# Antibody Fv variants against a glycine cleavage H protein

The starting design is an antibody Fv that sits across a helix and an adjacent strand in the lipoyl-binding domain of probable glycine cleavage system H protein 1 from Sulfolobus acidocaldarius.

Target: IATVGITDYAQKKLKDIVGIELPQVGREVTIGEQVAVVESVKAAADIFSPLSGSVLEVNKELQSSPETINKDPYGRGWIFKLK

Starting design: VH: QVQLVQSGAEVKKPGASVKVSCKGSGYTFTDHAIHWVRQAPGQRLEWIGEIDPRNGVAYYNQKFKGRVTLTVDISASTAYMELSSLRSEDTAVYYCARRIVLPNMLEYLDVWGQGTLVTVSS VL: DVVMTQSPLSLPVTPGEPASISCRSSQSLVDSDGDSYLNWYLQKPGQSPQLLIYGASNRASGVPDRFSGSGSGTDFTLKISRVEAEDVGVYYCMQVFDIPYTFGQGTKVEIK

The predicted pose of the binder on its target:
Amino acid sequence: IATVGITDYAQKKLKDIVGIELPQVGREVTIGEQVAVVESVKAAADIFSPLSGSVLEVNKELQSSPETINKDPYGRGWIFKLK
Amino acid sequence: QVQLVQSGAEVKKPGASVKVSCKGSGYTFTDHAIHWVRQAPGQRLEWIGEIDPRNGVAYYNQKFKGRVTLTVDISASTAYMELSSLRSEDTAVYYCARRIVLPNMLEYLDVWGQGTLVTVSS
Amino acid sequence: DVVMTQSPLSLPVTPGEPASISCRSSQSLVDSDGDSYLNWYLQKPGQSPQLLIYGASNRASGVPDRFSGSGSGTDFTLKISRVEAEDVGVYYCMQVFDIPYTFGQGTKVEIK
């Protein structure tokens, strides 16, 4: 099981994150496939899967509180999990 | 030696899309982000975005929001830039470039592709 | 967006003379460690840009020592101690502090 998010470097580069498009649970993805989209005050960013697998879980908190990615990118700011 | 080789020139009509490729060789493709920069005739260089195959993130200049998509094919060591809904002001030379990031986080574009002319005319 | 302003925009130079190009940013490009996120590129006629200076003052590999960069914060300078014919082209500063990354207008250096 892999937990996928963005690095502290990436969230700093984006500045305030204001929205996210999460993948559907159960979706089959391949390495390098776009899985999520993050919107910030500075830019849009596509999030690509680092591995092939199926989406096991998504962080629904981010739909209402996307700034959690800025505050805790390695903890509560996780985006999706793959198996 | 490290090279970035881009696809050839394109002529497009307004409203069409273009997809430019950038093949890297001579280095480990996933170790470095690829940036895309364009230059309209007689104009300054303009940053379009970057894609980092290691981090799995593509960043876009908001000016191009909704019209540009950056992707990579790791097995082919190739990056792609697709620009849709083309307008005449999109006529430019499009460059890809490899990013180096140093331990102190300074970064720069050390190797550039040869450029791809995209002409948008009716 | 960080606005980068270069001066002069056109710089005719007699071979062997020094040249100096200014680049000013609309906000500081210095991080907490004191590093300046400002790079210089040369685009020779008909060619892709090539890196000259990174981090305001560090010469890229293979770049002749007649090129030097200086400055910090919002004001940066590129100097060529003795211009040679091969130095003609357009010089750009680029900030890599904040996305979108941005370039100056360019300074066209020409012989005489």
């Amino acid at each position: 099981i892999a937990t996928v998010g963005i690095t502290d470097y990436a969230q700093k580069k984006l500045k305030d994150i204001v929205g996210i498009e999460l993948p559907q649970v159960g979706r089959e993805v391949t390495i390098g496939e776009q899985v999520a989209v993050v919107e910030s005050v500075k830019a849009a960013a596509d999030i690509f899967s680092p591995l092939s697998g199926s989406v096991l879980e998504v962080n629904k908190e981010l739909q209402s509180s996307p700034e959690t990615i800025n505050k805790d990118p390695y903890g509560r700011g996780w985006i999706f999990k793959l198996k | 030696q490290v090279q970035l080789v881009q696809s050839g020139a394109e002529v497009k009509k307004p409203g069409a899309s273009v997809k430019v490729s950038c093949k890297g060789s001579g280095y480990t493709f996933t170790d470095h982000a690829i940036h895309w920069v364009r230059q309209a005739p007689g104009q300054r260089l303009e940053w379009i975005g970057e894609i980092d195959p290691r981090n799995g993130v593509a960043y876009y200049n908001q000016k191009f929001k909704g019209r540009v998509t950056l992707t990579v094919d790791i097995s082919a060591s190739t990056a792609y830039m697709e620009l849709s809904s083309l307008r005449s002001e999109d006529t430019a030379v499009y460059y890809c470039a490899r990013r180096i990031v140093l331990p102190n986080m300074l970064e720069y574009l050390d190797v550039w592709g040869q450029g791809t002319l995209v002409t948008v005319s009716s | 967006d960080v606005v980068m302003t270069q001066s002069p925009l056109s710089l005719p130079v007699t071979p062997g003379e020094p040249a100096s190009i200014s680049c000013r940013s609309s906000q500081s490009l210095v991080d907490s460690d004191g590093d300046s996120y400002l790079n210089w590129y040369l685009q020779k006629p008909g060619q892709s840009p090539q890196l000259l200076i990174y981090g305001a003052s560090n010469r890229a590999s293979g770049v002749p020592d007649r090129f030097s960069g200086s400055g910090s914060g919002t004001d940066f300078t590129l100097k060529i101690s003795r211009v040679e014919a091969e130095d003609v082209g357009v010089y750009y500063c680029m900030q890599v502090f904040d996305i979108p990354y941005t370039f100056g207008q360019g300074t066209k250096v020409e012989i005489k």

Binder residues are labelled HC (heavy chain) or LC (light chain) and numbered sequentially along each chain; unlabelled residues are the target's. All structures are computed, and each outcome reflects a model's assessment of the predicted interface, not a measurement.

In and just beyond CDR-H2, HC G56, HC A58 and HC Y60 form backbone hydrogen bonds with strand residues F48, D46 and A44. On the helix, K13 pairs with HC E50 and Y9 meets CDR-H3. In CDR-L3, LC D98 forms salt bridges with the loop lysines K15 and K42. Each variant is built on the template, the best design so far.

## 1. HC N55H + LC Y101N

With HC N55H + LC Y101N, the modelled interface improves, and this becomes the template. The histidine rests against T7 and Y9, where asparagine only grazes T7. LC 101 loses its hydrogen bond and packing with K13, and LC D98 loses K15. The new ring contact may outweigh these losses, though neither mutation is tested alone.

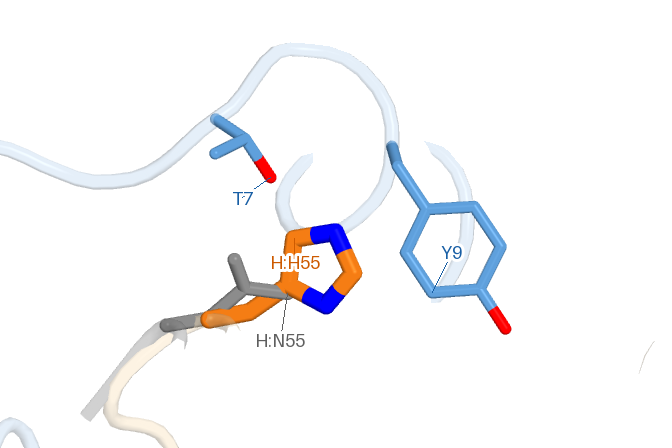
HC N55H, with the old side chain gray, the new one orange, and target T7 and Y9 blue. Throughout, dashed lines are the polar contacts of just the one model drawn; the text counts only contacts that most of the models share.

## 2. HC D52A + HC R99Y

HC D52A + HC R99Y makes the modelled interface deteriorate sharply, leaving no reliable pose. HC R99 hydrogen-bonds to Y9, which may matter more than its unfavorable closeness to K13. HC D52 has no stable target contact but could support its own loop.

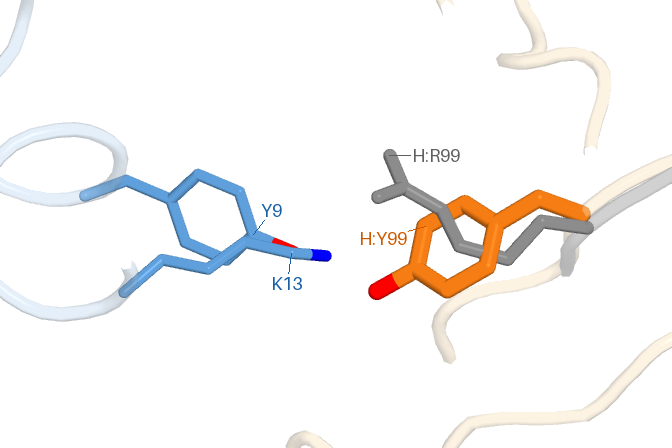
HC R99Y overlaid on the template's pose, with target Y9 and K13.

## 3. HC Y59F + LC D98I

The modelled interface deteriorates greatly with HC Y59F + LC D98I, and the Fv's placement becomes uncertain. Phenylalanine retains the ring that lies against K13 and L14, whereas isoleucine cannot form the salt bridge to K42. The lost charge is a plausible cause, although the missing hydroxyl may contribute.

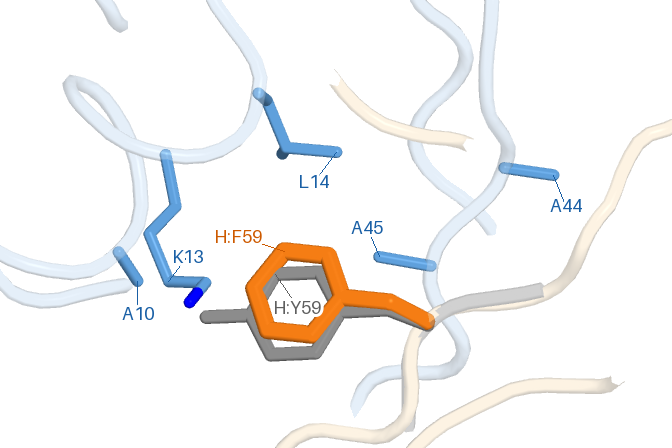
HC Y59F with target A10, K13 and L14.

## 4. LC D98R + LC I99G

Under LC D98R + LC I99G, the modelled interface deteriorates severely. No dependable pose emerges. Arginine probably repels K42, the aspartate's partner, while glycine removes the side chain touching K13, K42 and A43.

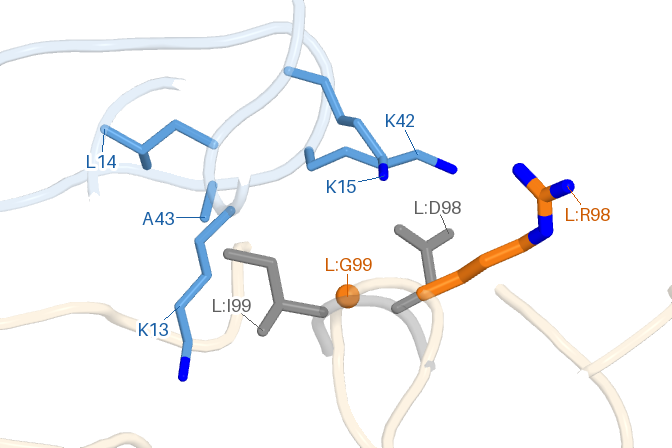
LC D98R + LC I99G on the template's pose, with target K13, K15, K42 and A43.

## 5. HC I51Q + HC A58H

For HC I51Q + HC A58H, the modelled interface deteriorates and the pose is uncertain. Both original side chains lie against F48, whose nonpolar ring may be poorly served by a polar glutamine and a bulkier histidine.

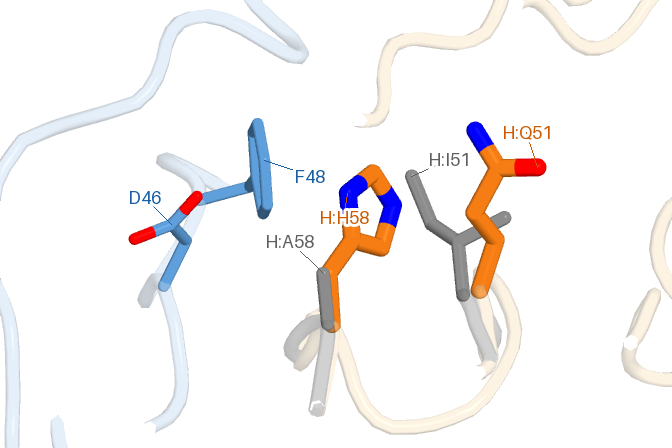
HC I51Q + HC A58H with target D46 and F48.

## 6. HC E50R + HC H55Y

HC E50R + HC H55Y causes the modelled interface to deteriorate steeply, with no trustworthy placement. Reversing the charge of K13's salt-bridge partner likely turns attraction into repulsion. Any effect of the larger ring beside T7 and Y9 cannot be separated from this.

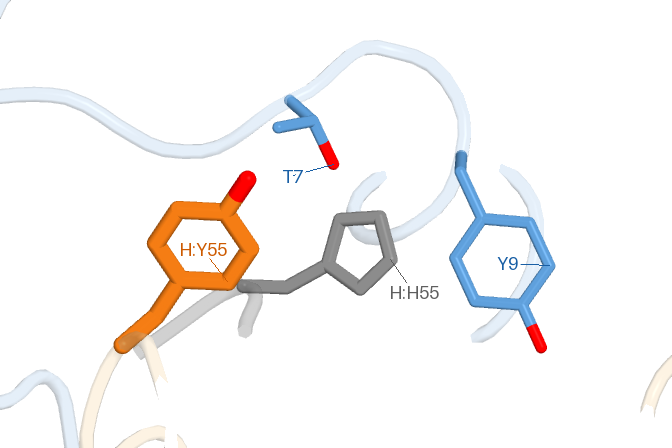
HC H55Y on the template's pose, with target T7 and Y9.

## 7. LC I99L + LC N101Y

The modelled interface improves greatly with LC I99L + LC N101Y, and both mutations enter the template. The restored tyrosine hydrogen-bonds to K13, where asparagine makes no lasting contact, and LC D98 regains K15. Leucine keeps K13 and A43 but gives up K42. The recovered polar contacts may explain the gain, but either mutation could be responsible.

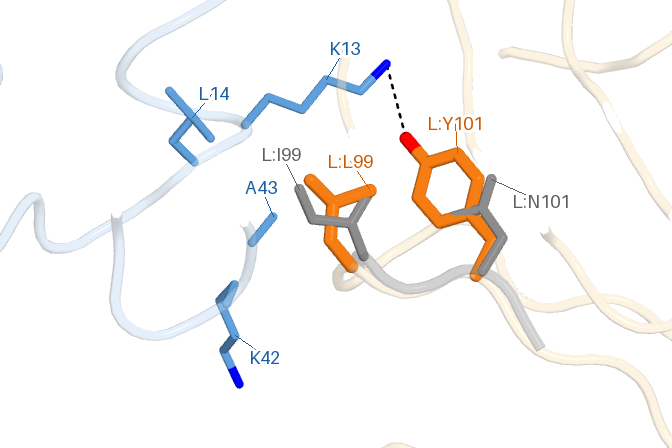
LC I99L + LC N101Y with target K13, K42 and A43.

## 8. HC V57L + HC E107W

With HC V57L + HC E107W, the modelled interface deteriorates. Leucine touches I47 as valine does, but tryptophan forfeits the glutamate's hydrogen bond to Y9 and salt bridge to K13. HC R99 also loses its bond to Y9, and HC H55 leaves T7. New framework contacts with S40 and A44 apparently fail to compensate.

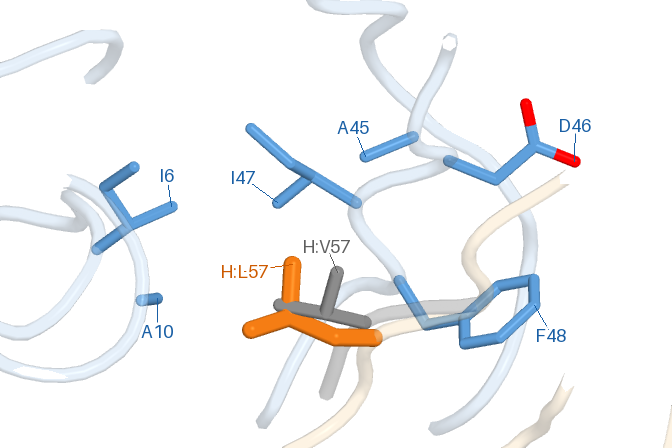
HC V57L with target A45 and I47.

## 9. HC Y59R + LC L99I

HC Y59R + LC L99I makes the modelled interface deteriorate, and the Fv adopts a different pose. Where tyrosine lies against K13 and L14, arginine instead reaches K15 and forms a salt bridge with D16. LC 99 loses K13 and A43. The new charge pair seems a poor exchange for the original packing.

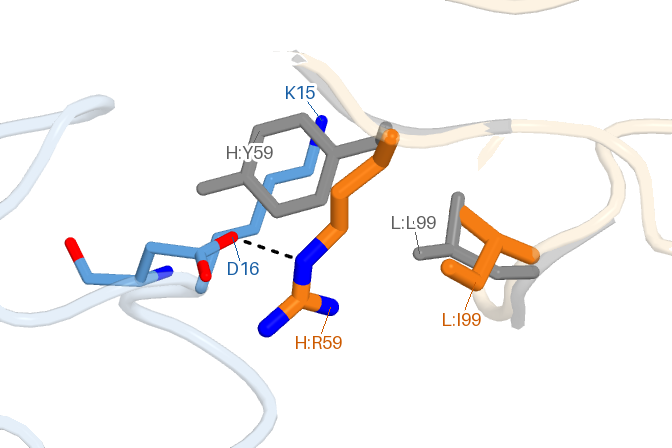
HC Y59R + LC L99I with target K15 and D16, the old binder overlaid on the new pose.

## 10. HC H55N + HC A58W

After HC H55N + HC A58W, the modelled interface deteriorates markedly and the pose is unresolved. Tryptophan may be too large for a position that sits against F48 while its backbone bonds to D46. Asparagine may also weaken the contact with T7.

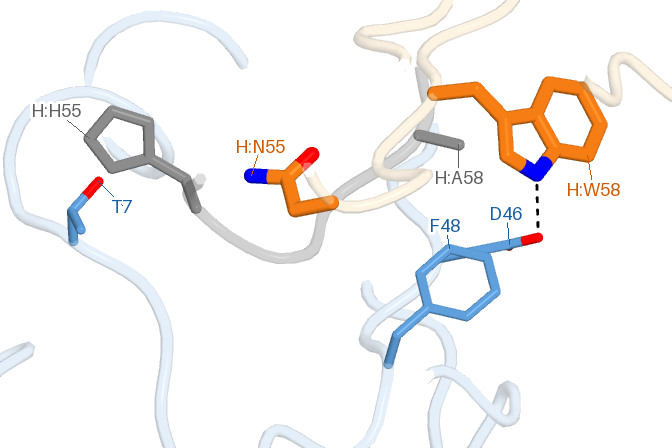
HC H55N + HC A58W with target T7, D46 and F48.

## 11. HC I51L + HC E107R

The modelled interface deteriorates sharply with HC I51L + HC E107R. Leucine preserves the F48 contact, but arginine makes neither of the glutamate's bonds to Y9 and K13. The charge reversal is the likelier cause, and extra packing elsewhere on Y9 and K42 does not offset the loss.

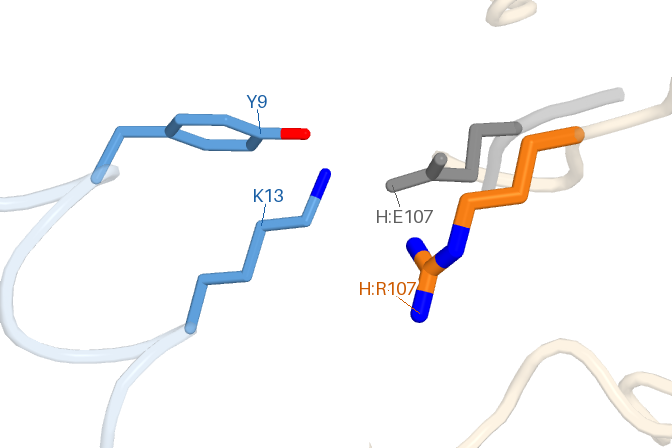
HC E107R with target Y9 and K13.

## 12. HC A58I

HC A58I alone makes the modelled interface deteriorate greatly. Isoleucine keeps the backbone bond to D46 and the F48 contact, and adds packing against D46. However, HC Y60 loses its backbone bond to A44, and HC Q62 leaves A43. The branched side chain probably pries the paired strands apart further along, outweighing contacts gained elsewhere.

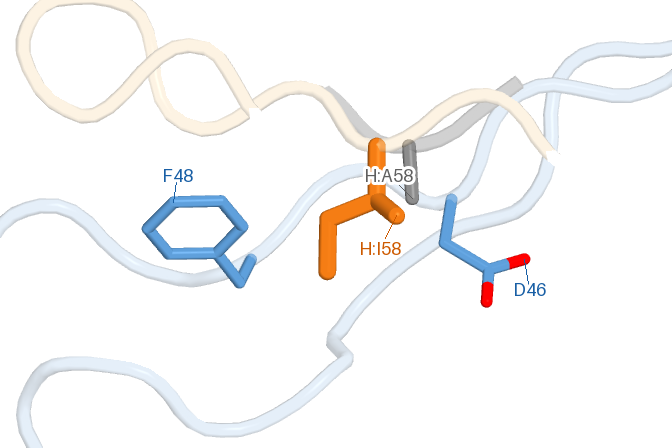
HC A58I with target D46 and F48.

## 13. HC E50R + LC D98N

With HC E50R + LC D98N, the modelled interface deteriorates severely, and no credible pose remains. The two acids pair with K13, K15 and K42 in the template. Reversing one and neutralizing the other presumably removes much of the attraction to these lysines.

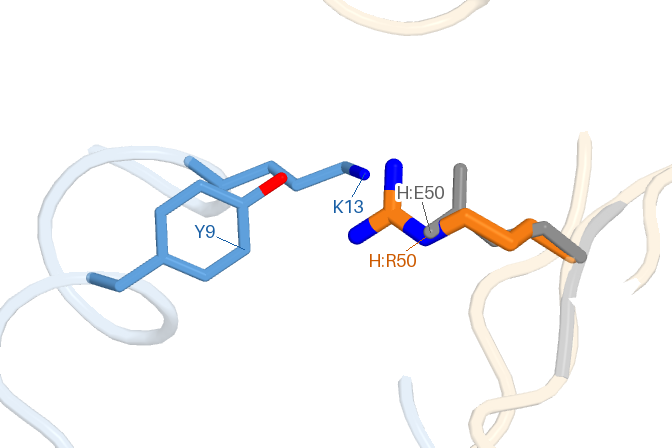
HC E50R on the template's pose, with target Y9 and K13.

## 14. HC V57I

The modelled interface improves with HC V57I, which joins the template. Isoleucine keeps valine's contact with I47 and also reaches A45. Its extra carbon likely fills a small nonpolar space while retaining the beta branching that suits a strand.

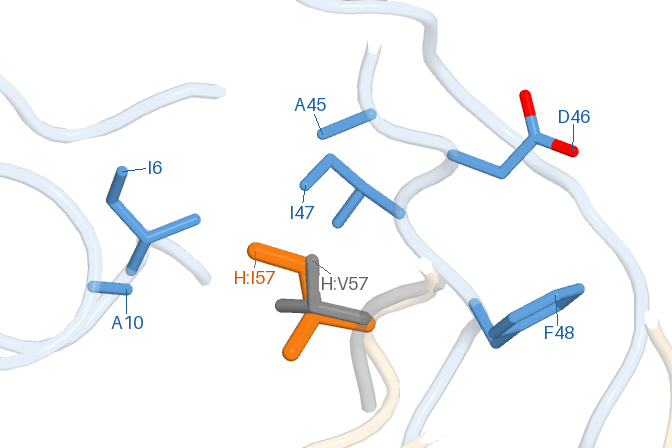
HC V57I with target A45 and I47.

## 15. HC E50N + HC E107F

Given HC E50N + HC E107F, the modelled interface deteriorates steeply, and the Fv cannot be placed reliably. Both acidic partners of K13 are removed, one of which also bonds to Y9. This probably leaves the lysine's charge unbalanced beside HC R99.

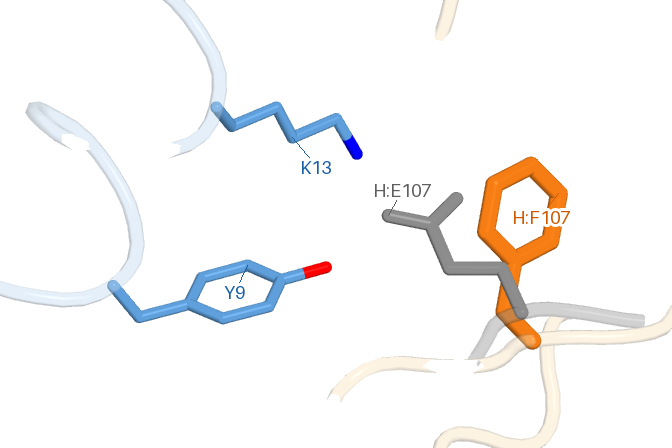
HC E107F on the template's pose, with target Y9 and K13.

## 16. HC V101L + LC L99S

HC V101L + LC L99S makes the modelled interface deteriorate markedly. HC 101 still touches Y9, but serine only brushes K42 and A43, where leucine rests against K13 and A43. HC R99 loses its bond to Y9 and HC M105 leaves K12, although LC Y101 gains a bond to K13. Lost nonpolar bulk at LC 99 is a likely contributor.

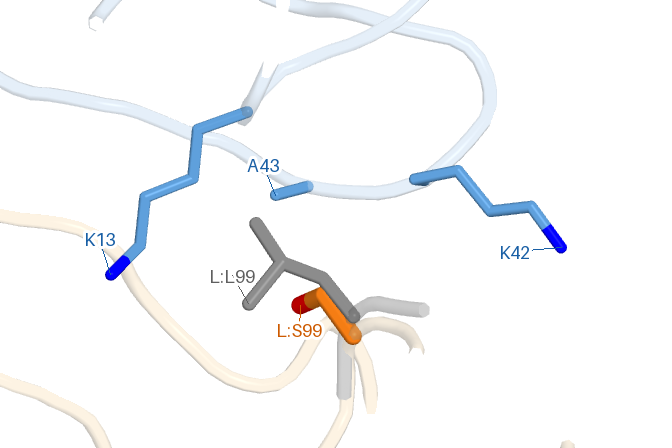
LC L99S with target K13, K42 and A43.

## 17. LC Y101R

With LC Y101R, the modelled interface deteriorates greatly. The tyrosine only skims K13 in this template, but arginine brings a positive charge close to it. Repulsion plausibly explains why HC E107 loses its salt bridge to K13, while HC V101 and HC M105 part from Y9 and K12 respectively.

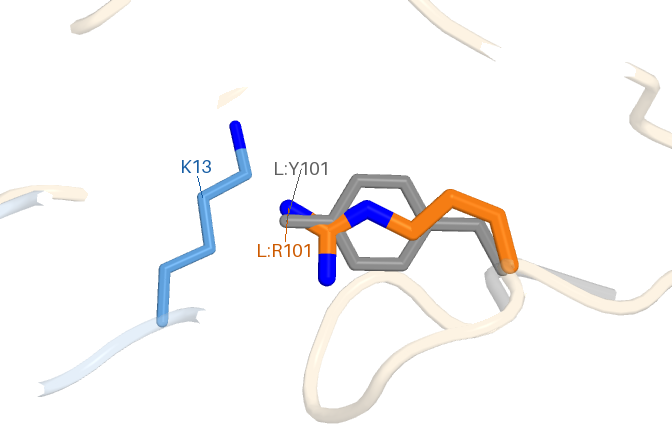
LC Y101R with target K13.

## The best design

Variant 14 ranks highest, and its confidently modelled interface improves greatly on the start. It carries HC N55H + HC V57I + LC I99L, with LC 101 back at tyrosine.

Final design: VH: QVQLVQSGAEVKKPGASVKVSCKGSGYTFTDHAIHWVRQAPGQRLEWIGEIDPRHGIAYYNQKFKGRVTLTVDISASTAYMELSSLRSEDTAVYYCARRIVLPNMLEYLDVWGQGTLVTVSS VL: DVVMTQSPLSLPVTPGEPASISCRSSQSLVDSDGDSYLNWYLQKPGQSPQLLIYGASNRASGVPDRFSGSGSGTDFTLKISRVEAEDVGVYYCMQVFDLPYTFGQGTKVEIK

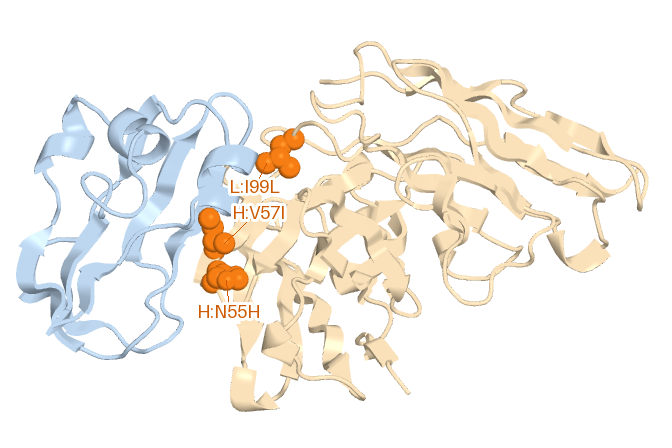
The final complex, with the target pale blue, the binder pale orange, and side chains that differ from the start as orange spheres.

## What this target wants from a binder

The predictions favor acids facing the lysines: HC E50 and HC E107 at K13, and LC D98 at K15 and K42. Every variant lacking one fares worse, though each carries a second mutation. Added positive charge near K13 is best avoided, even at a lightly engaged position such as LC Y101.

Along the strand, they favor intact backbone pairing through HC G56, HC A58 and HC Y60. HC 58 should stay small, whereas neighboring HC 57 benefits from isoleucine against A45 and I47.

Around these anchors, the favored design has aliphatic side chains at HC 51 against F48 and LC 99 against K13 and A43, tyrosine at HC 59 on the helix, and histidine at HC 55 near T7. These preferences are less certain because they rest on paired mutations. Extra packing appears worthwhile only where it leaves the strand pairing and the acids around K13 in place.